User: A loop tryptophan stands out where this nanobody meets its target, a bacterial STAS domain-containing protein.

Target: MTLKIEKVSDGRKTVVRLSGRLRSEHLDELKTQIDGDQSRIALDLDGVTLVDVEVIRFLNACEESGVDLLNCWPYIREWMLREQH

Starting nanobody: QVQLVESGGGMVQPGGSLRLSCAASGFTSSDSVDSWVRRAPGKGPEWVSVIIEEAGFTPYADSVEGRFTISRDNAKNTLYLQMNSLKPEDTALYYCARLDQVDWKAREYWGQGTQVTVSS

Folding the sequences together gives this model.
Amino acid sequence: MTLKIEKVSDGRKTVVRLSGRLRSEHLDELKTQIDGDQSRIALDLDGVTLVDVEVIRFLNACEESGVDLLNCWPYIREWMLREQH
Amino acid sequence: QVQLVESGGGMVQPGGSLRLSCAASGFTSSDSVDSWVRRAPGKGPEWVSVIIEEAGFTPYADSVEGRFTISRDNAKNTLYLQMNSLKPEDTALYYCARLDQVDWKAREYWGQGTQVTVSS
Repeated sequence: MTLKIEKVSDGRKTVVRLSGRLRSEHLDELKTQIDGDQSRIALDLDGVTLVDVEVIRFLNACEESGVDLLNCWPYIREWMLREQH
Repeated sequence: QVQLVESGGGMVQPGGSLRLSCAASGFTSSDSVDSWVRRAPGKGPEWVSVIIEEAGFTPYADSVEGRFTISRDNAKNTLYLQMNSLKPEDTALYYCARLDQVDWKAREYWGQGTQVTVSS
């Protein structure tokens, strides 16, 4: 099982729903899906179980840029915090 | 059908060591996120450590860094927590948890917990 990306936009807000394993190899494709106004984009991580450190760094950068991170599992949140120091 | 069972808890003096085990059964996926979480008396859950074998990453809470070691034996489907240099503040009910992918949905499973008491 790899990664599924589903994108829903209503013209004001775009929710990019991710399911599966989110790894560094997926980041280039994901970046193309979140191109545009970062403050109007949310990543829904409810279905994301496995990540790697490059994804953690990417998620931190996204949040810093104004992207909302929704439904992030506790271990991912803890890892994100530790990568910030 | 699926089950996580912790063991290895007990009473130990400060400075002592314990090794916790978490036996997993009924799971079909080899790619899971396994963690240890503890609840001290009167407190909410505190994440202790997680093991992500694909990423080679085993982060620890600051309070246990350098003293605790998480590991997994895939042949026995068992998660371990080696706890050294135990302190009274490590007294808690220790749970193992597994985050697993079922279809396109994430499922989190918990054991019953094993008590660790660090006291003179």

Advisor: That is target W73, which lies against binder L99, A106 and E108. Numbering runs sequentially along each chain, without an antibody scheme. All structures and binding changes here are computed predictions, not measurements.

User: Is it true that D to K at position 31 with W to S at 104 leaves binding unaffected?

Advisor: No, predicted binding drops. In CDR1, D31 forms a salt bridge with target R21, while W104 in CDR3 covers target T2, L3, K4, S19 and G20. The variant cannot be placed reliably, and either mutation could be responsible.

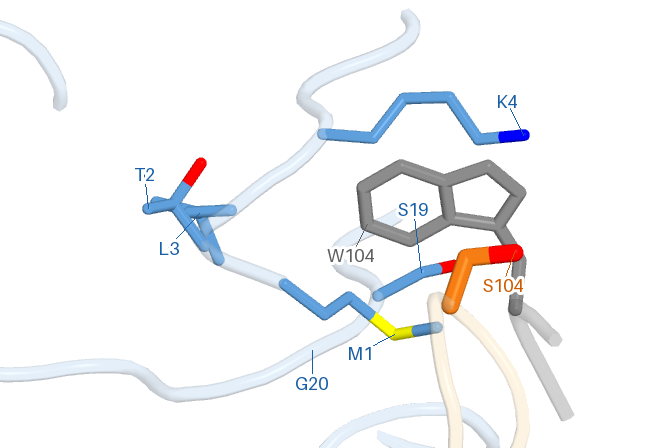
W to S at 104, overlaid on the earlier pose, with the old side chain gray, the new orange and target residues including K4 and S19 blue. Throughout, dashed lines are the polar contacts of just the one model drawn; a bond that most other predictions lack is treated as absent in the text.

User: Rate W to D at position 104 alone.

Advisor: Harmful, the prediction says. The new pose is uncertain, but a small, charged aspartate probably cannot replace the broad ring lying across the target's strands.

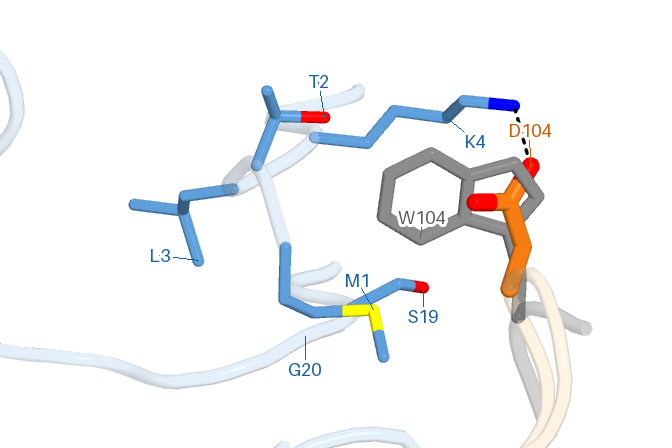
W to D at 104, near target L3, K4 and S19.

User: Does I to V at position 52 hurt binding?

Advisor: No, it is predicted to help. This CDR2 residue keeps target Y75 and releases target W79, which binder A55 now meets. Binder F57 gains contact with target R82 as binder E65 loses its salt bridge there. The smaller side chain may let the loop settle differently. This becomes the working design.

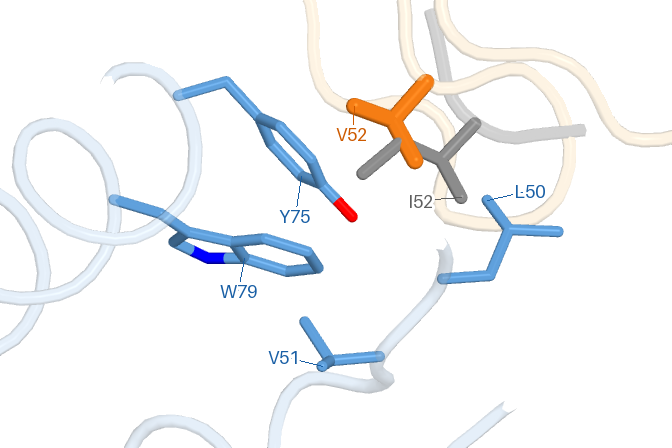
I to V at 52, near target Y75 and W79.

User: Is binding unaffected by L to H at position 99?

Advisor: No, it is expected to fall sharply. L99 in CDR3 nestles among target T49, W73 and Y75. Histidine yields no dependable pose, but its polar ring plausibly suits this aromatic patch poorly.

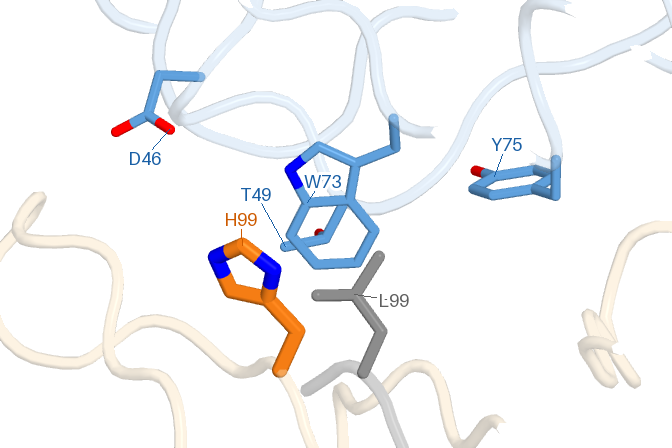
L to H at 99, near target T49, W73 and Y75.

User: How does W to D at position 104 rate on the working design?

Advisor: Harmful again, as modelled. Tryptophan's broad contact shrinks to a graze of target K4 and S19, and binder Q101 loses target G20.

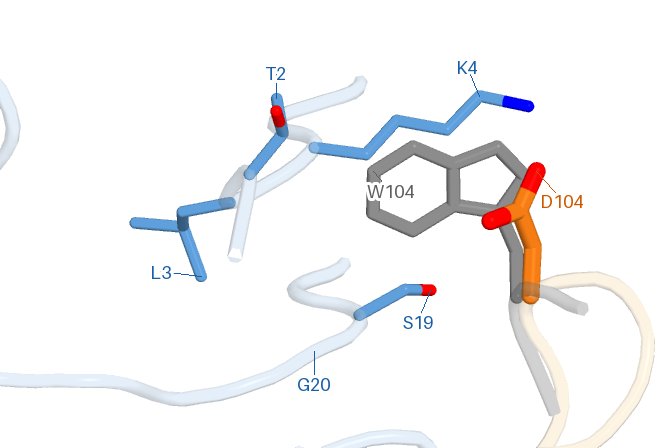
W to D at 104, near target K4, S19 and G20.

User: Does Q to F at position 101 with W to D at 104 hurt?

Advisor: Yes, predicted binding suffers badly. Q101 in CDR3 hydrogen-bonds to target T49, which a phenylalanine side chain cannot do. That may compound the loss of tryptophan, though there is no trustworthy pose to check.

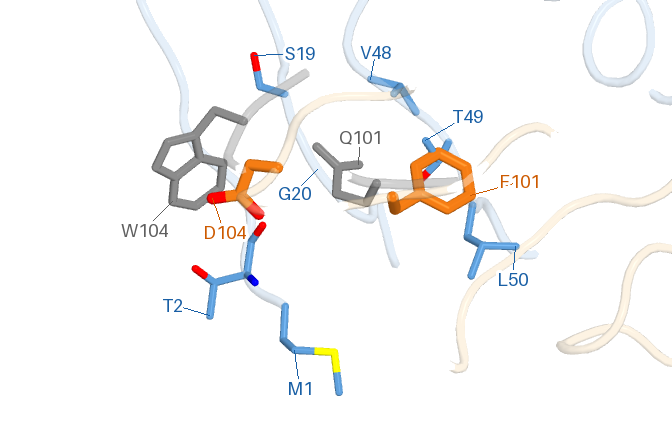
Q to F at 101 and W to D at 104, overlaid on the earlier pose near target S19 and T49.

User: Would A to I at position 106 leave binding unchanged?

Advisor: No, computed binding falls steeply. A106 in CDR3 fits against target G47 and W73. The variant's placement is unresolved, but isoleucine is probably too bulky there.

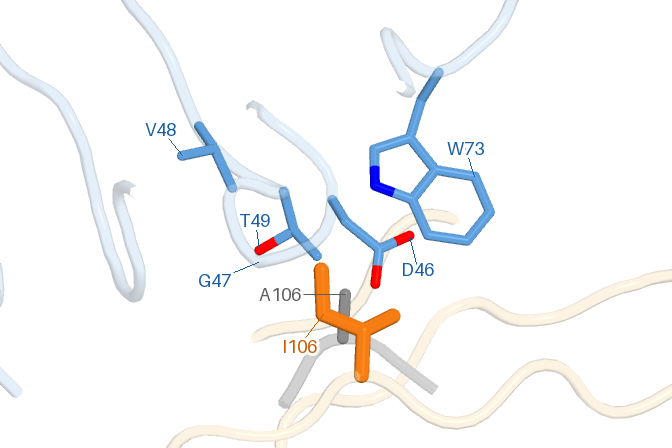
A to I at 106, near target G47 and W73.

User: Rate T to I at position 58 with D to A at 100.

Advisor: Beneficial, by prediction, and both join the working design. Contacts do not explain it: before and after, 58 in CDR2 has no lasting partner and 100 in CDR3 only brushes target T49. Neither mutation can be credited alone.

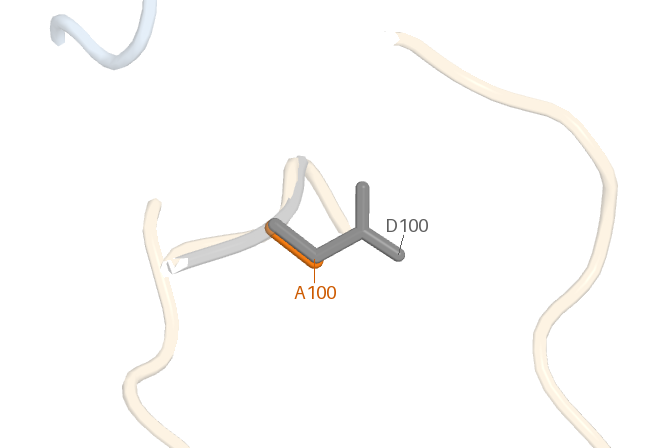
D to A at 100, with no target residue close enough to draw.

User: Does D to S at position 31 with V to D at 33 hurt?

Advisor: Yes, a large loss is predicted. The step removes the salt bridge to target R21 and puts a charge where V33 in CDR1 meets target L50 and Y75. Burying that charge could be costly, although no reliable pose emerges.

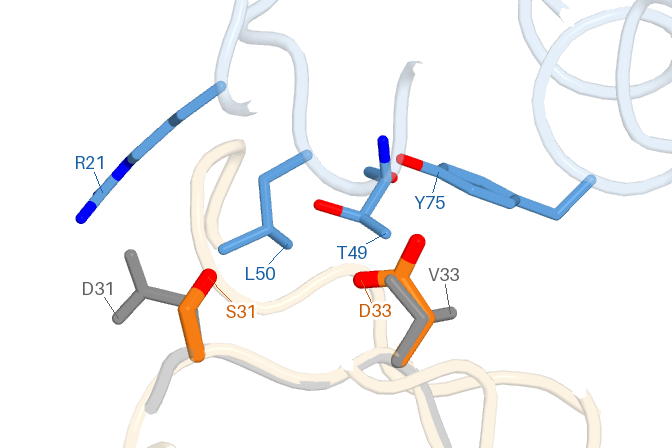
D to S at 31 and V to D at 33, overlaid on the earlier pose near target R21, L50 and Y75.

User: Is it true that D to S at position 103 with E to F at 108 makes no difference?

Advisor: No, modelled binding drops. Position 103 loses a faint touch on target M1, and F108 only skims target W73, where glutamate rests against it. An aromatic neighbour does not guarantee stacking.

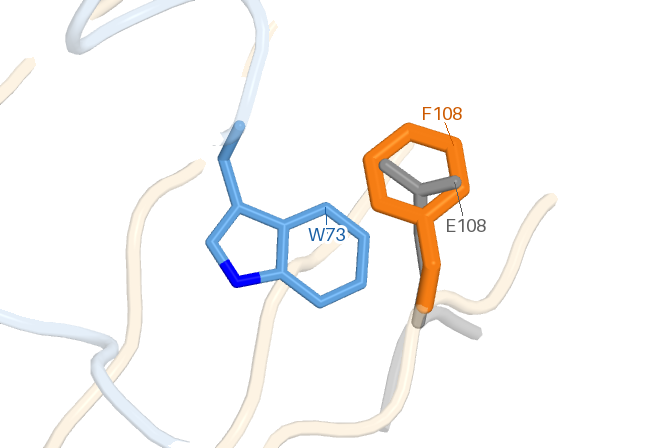
E to F at 108, beside target W73.

User: Rate A to V at position 55 with F to I at 57.

Advisor: Strongly beneficial in the prediction, so both enter the working design. Position 55 moves from target W79 to target D52, while 57 gives up target E78, W79 and R82. The binder's framework W47 gains target P74 and Y75, and replaces binder Y60 in a backbone hydrogen bond with target R82. The pair may let the framework sit closer.

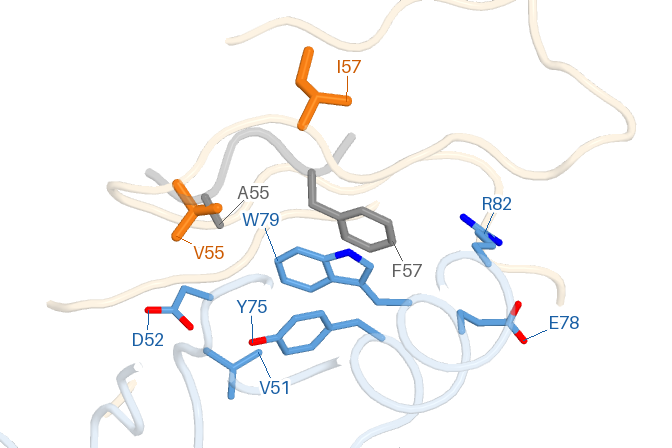
A to V at 55 and F to I at 57, near target D52, W79 and R82.

User: Does Q to P at position 101 with W to D at 104 hurt?

Advisor: Yes, it is expected to. Proline still touches target T49 but loses the hydrogen bond and target G20. D104 gains a salt bridge to target K4 and a backbone hydrogen bond with target S19, apparently too little compensation.

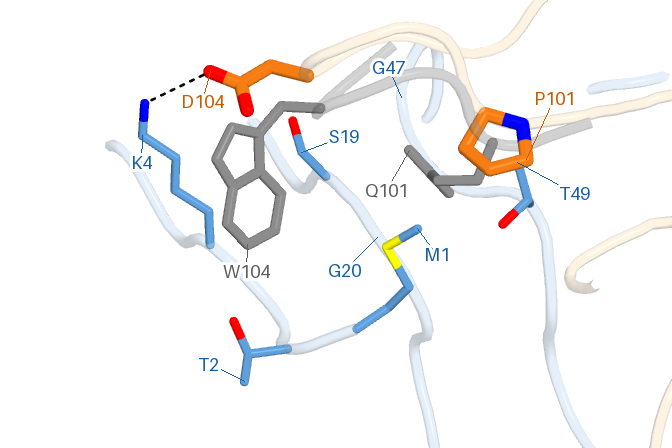
Q to P at 101 and W to D at 104, near target K4, S19 and T49.

User: Is binding unaffected by L to H at position 99 with W to D at 104?

Advisor: No, predicted binding plunges. H99 keeps leucine's partners and adds a hydrogen bond to the backbone of target V48. However, D104 holds nothing steadily, and binder W47 and V50 both lose target Y75.

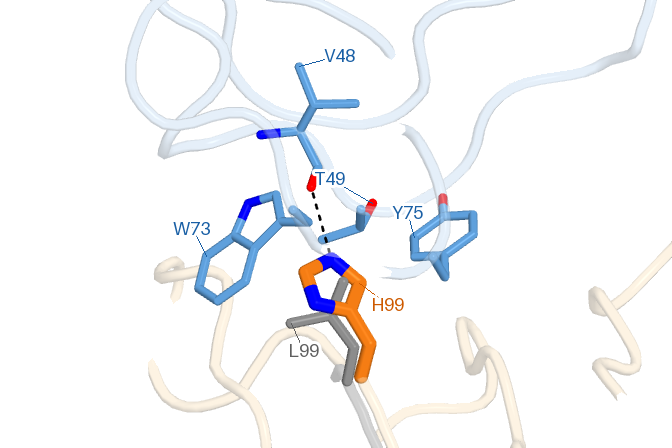
L to H at 99, near target V48, W73 and Y75.

User: Rate D to Q at position 31.

Advisor: Most likely neutral, as computed, so the working design keeps D31. Glutamine stays against target R21 without the salt bridge or the contact with target L50, suggesting that neither is essential.

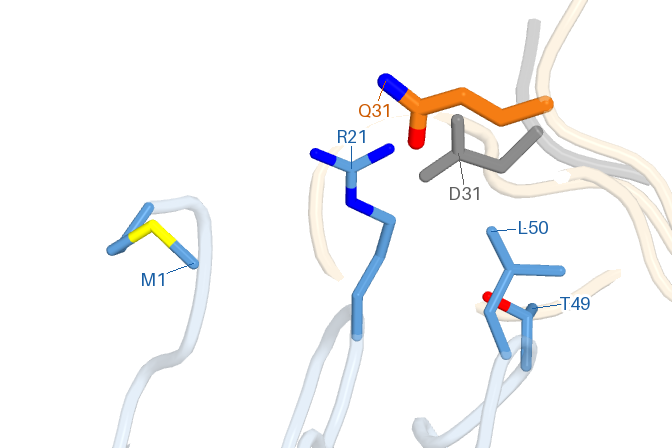
D to Q at 31, near target R21 and L50.

User: Does I to L at position 58 with A to S at 106 hurt?

Advisor: Yes, modelled binding weakens. I58 by now touches target W79, and leucine adds target Y75. Serine adds hydrogen bonds to target T49 and the backbone of target D46 and G47. Yet packing on target R82 and G20 is lost elsewhere, and the new bonds may not repay stripping water from serine.

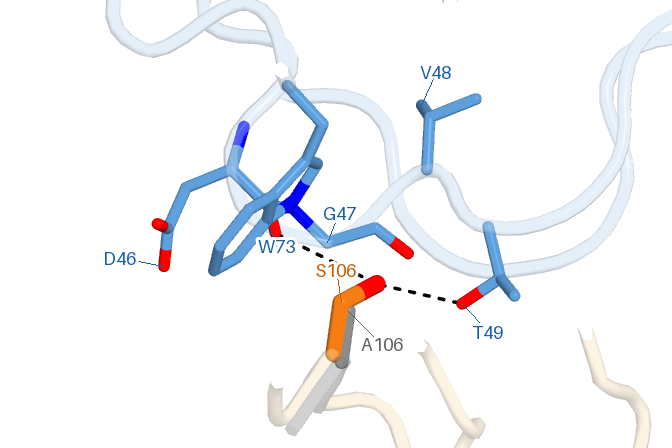
A to S at 106, near target D46, G47 and T49.

User: Would D to G at position 31 with L to I at 99 leave binding unchanged?

Advisor: No, a drop is predicted. Glycine loses the salt bridge and scarcely reaches target R21 and L50, while isoleucine keeps leucine's partners. Either a looser loop or the altered branching could be the cause.

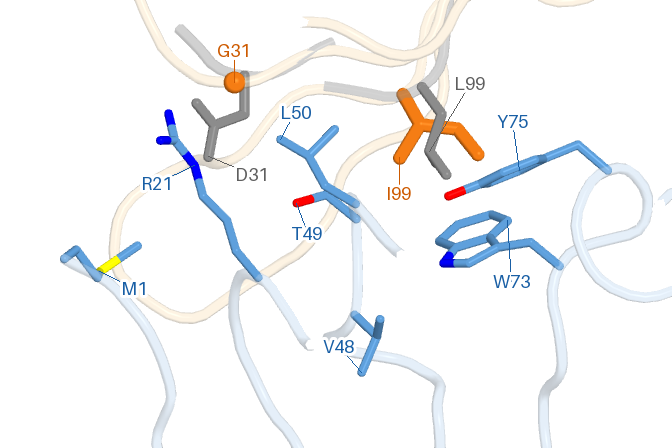
D to G at 31 and L to I at 99, near target R21, L50 and W73.

User: Rate V to M at position 52 with W to I at 104.

Advisor: Harmful, by prediction. Methionine adds target L50 and W79, but I104 loses target L3 and K4 and only grazes target M1, S19 and G47. Hydrophobicity without breadth may not suffice at 104, though this step cannot separate the mutations.

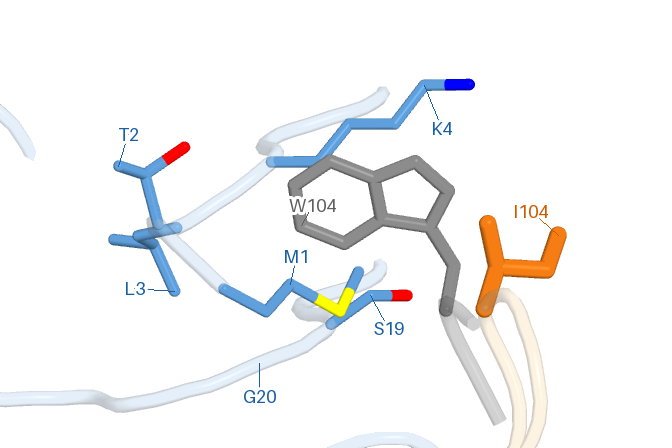
W to I at 104, near target M1, K4 and S19.

User: Which design ranks highest?

Advisor: The working design with V52, V55, I57, I58 and A100, predicted to bind far better than the start.

Its sequence: QVQLVESGGGMVQPGGSLRLSCAASGFTSSDSVDSWVRRAPGKGPEWVSVIVEEVGIIPYADSVEGRFTISRDNAKNTLYLQMNSLKPEDTALYYCARLAQVDWKAREYWGQGTQVTVSS

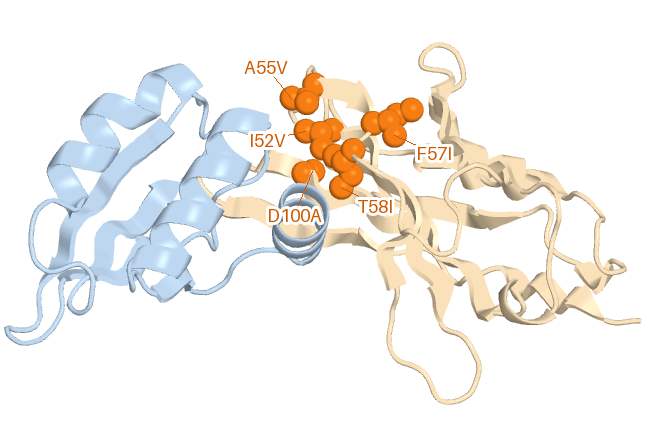
The final complex, with the target pale blue, the binder pale orange and side chains that differ from the start as orange spheres.

User: What does this target want from a binder?

Advisor: The predictions favor closely fitted, mostly nonpolar packing. Around target W73 and Y75, that means binder leucine at 99 and a small alanine at 106, probably with V33 and E108 retained. They favor a broad tryptophan at 104 across the target's strands, and probably glutamine at 101 to hydrogen-bond with target T49.

In CDR2 they prefer valine at 52 and the pairing of V55 with I57, with framework W47 against the target's helix. I58 and A100 are also favored as a pair, while position 31 accepts aspartate or glutamine.

They disfavor shrinking 104, histidine at 99, bulk at 106 and probably charge at 33. Added hydrogen bonds or salt bridges are not expected to make up for lost packing here.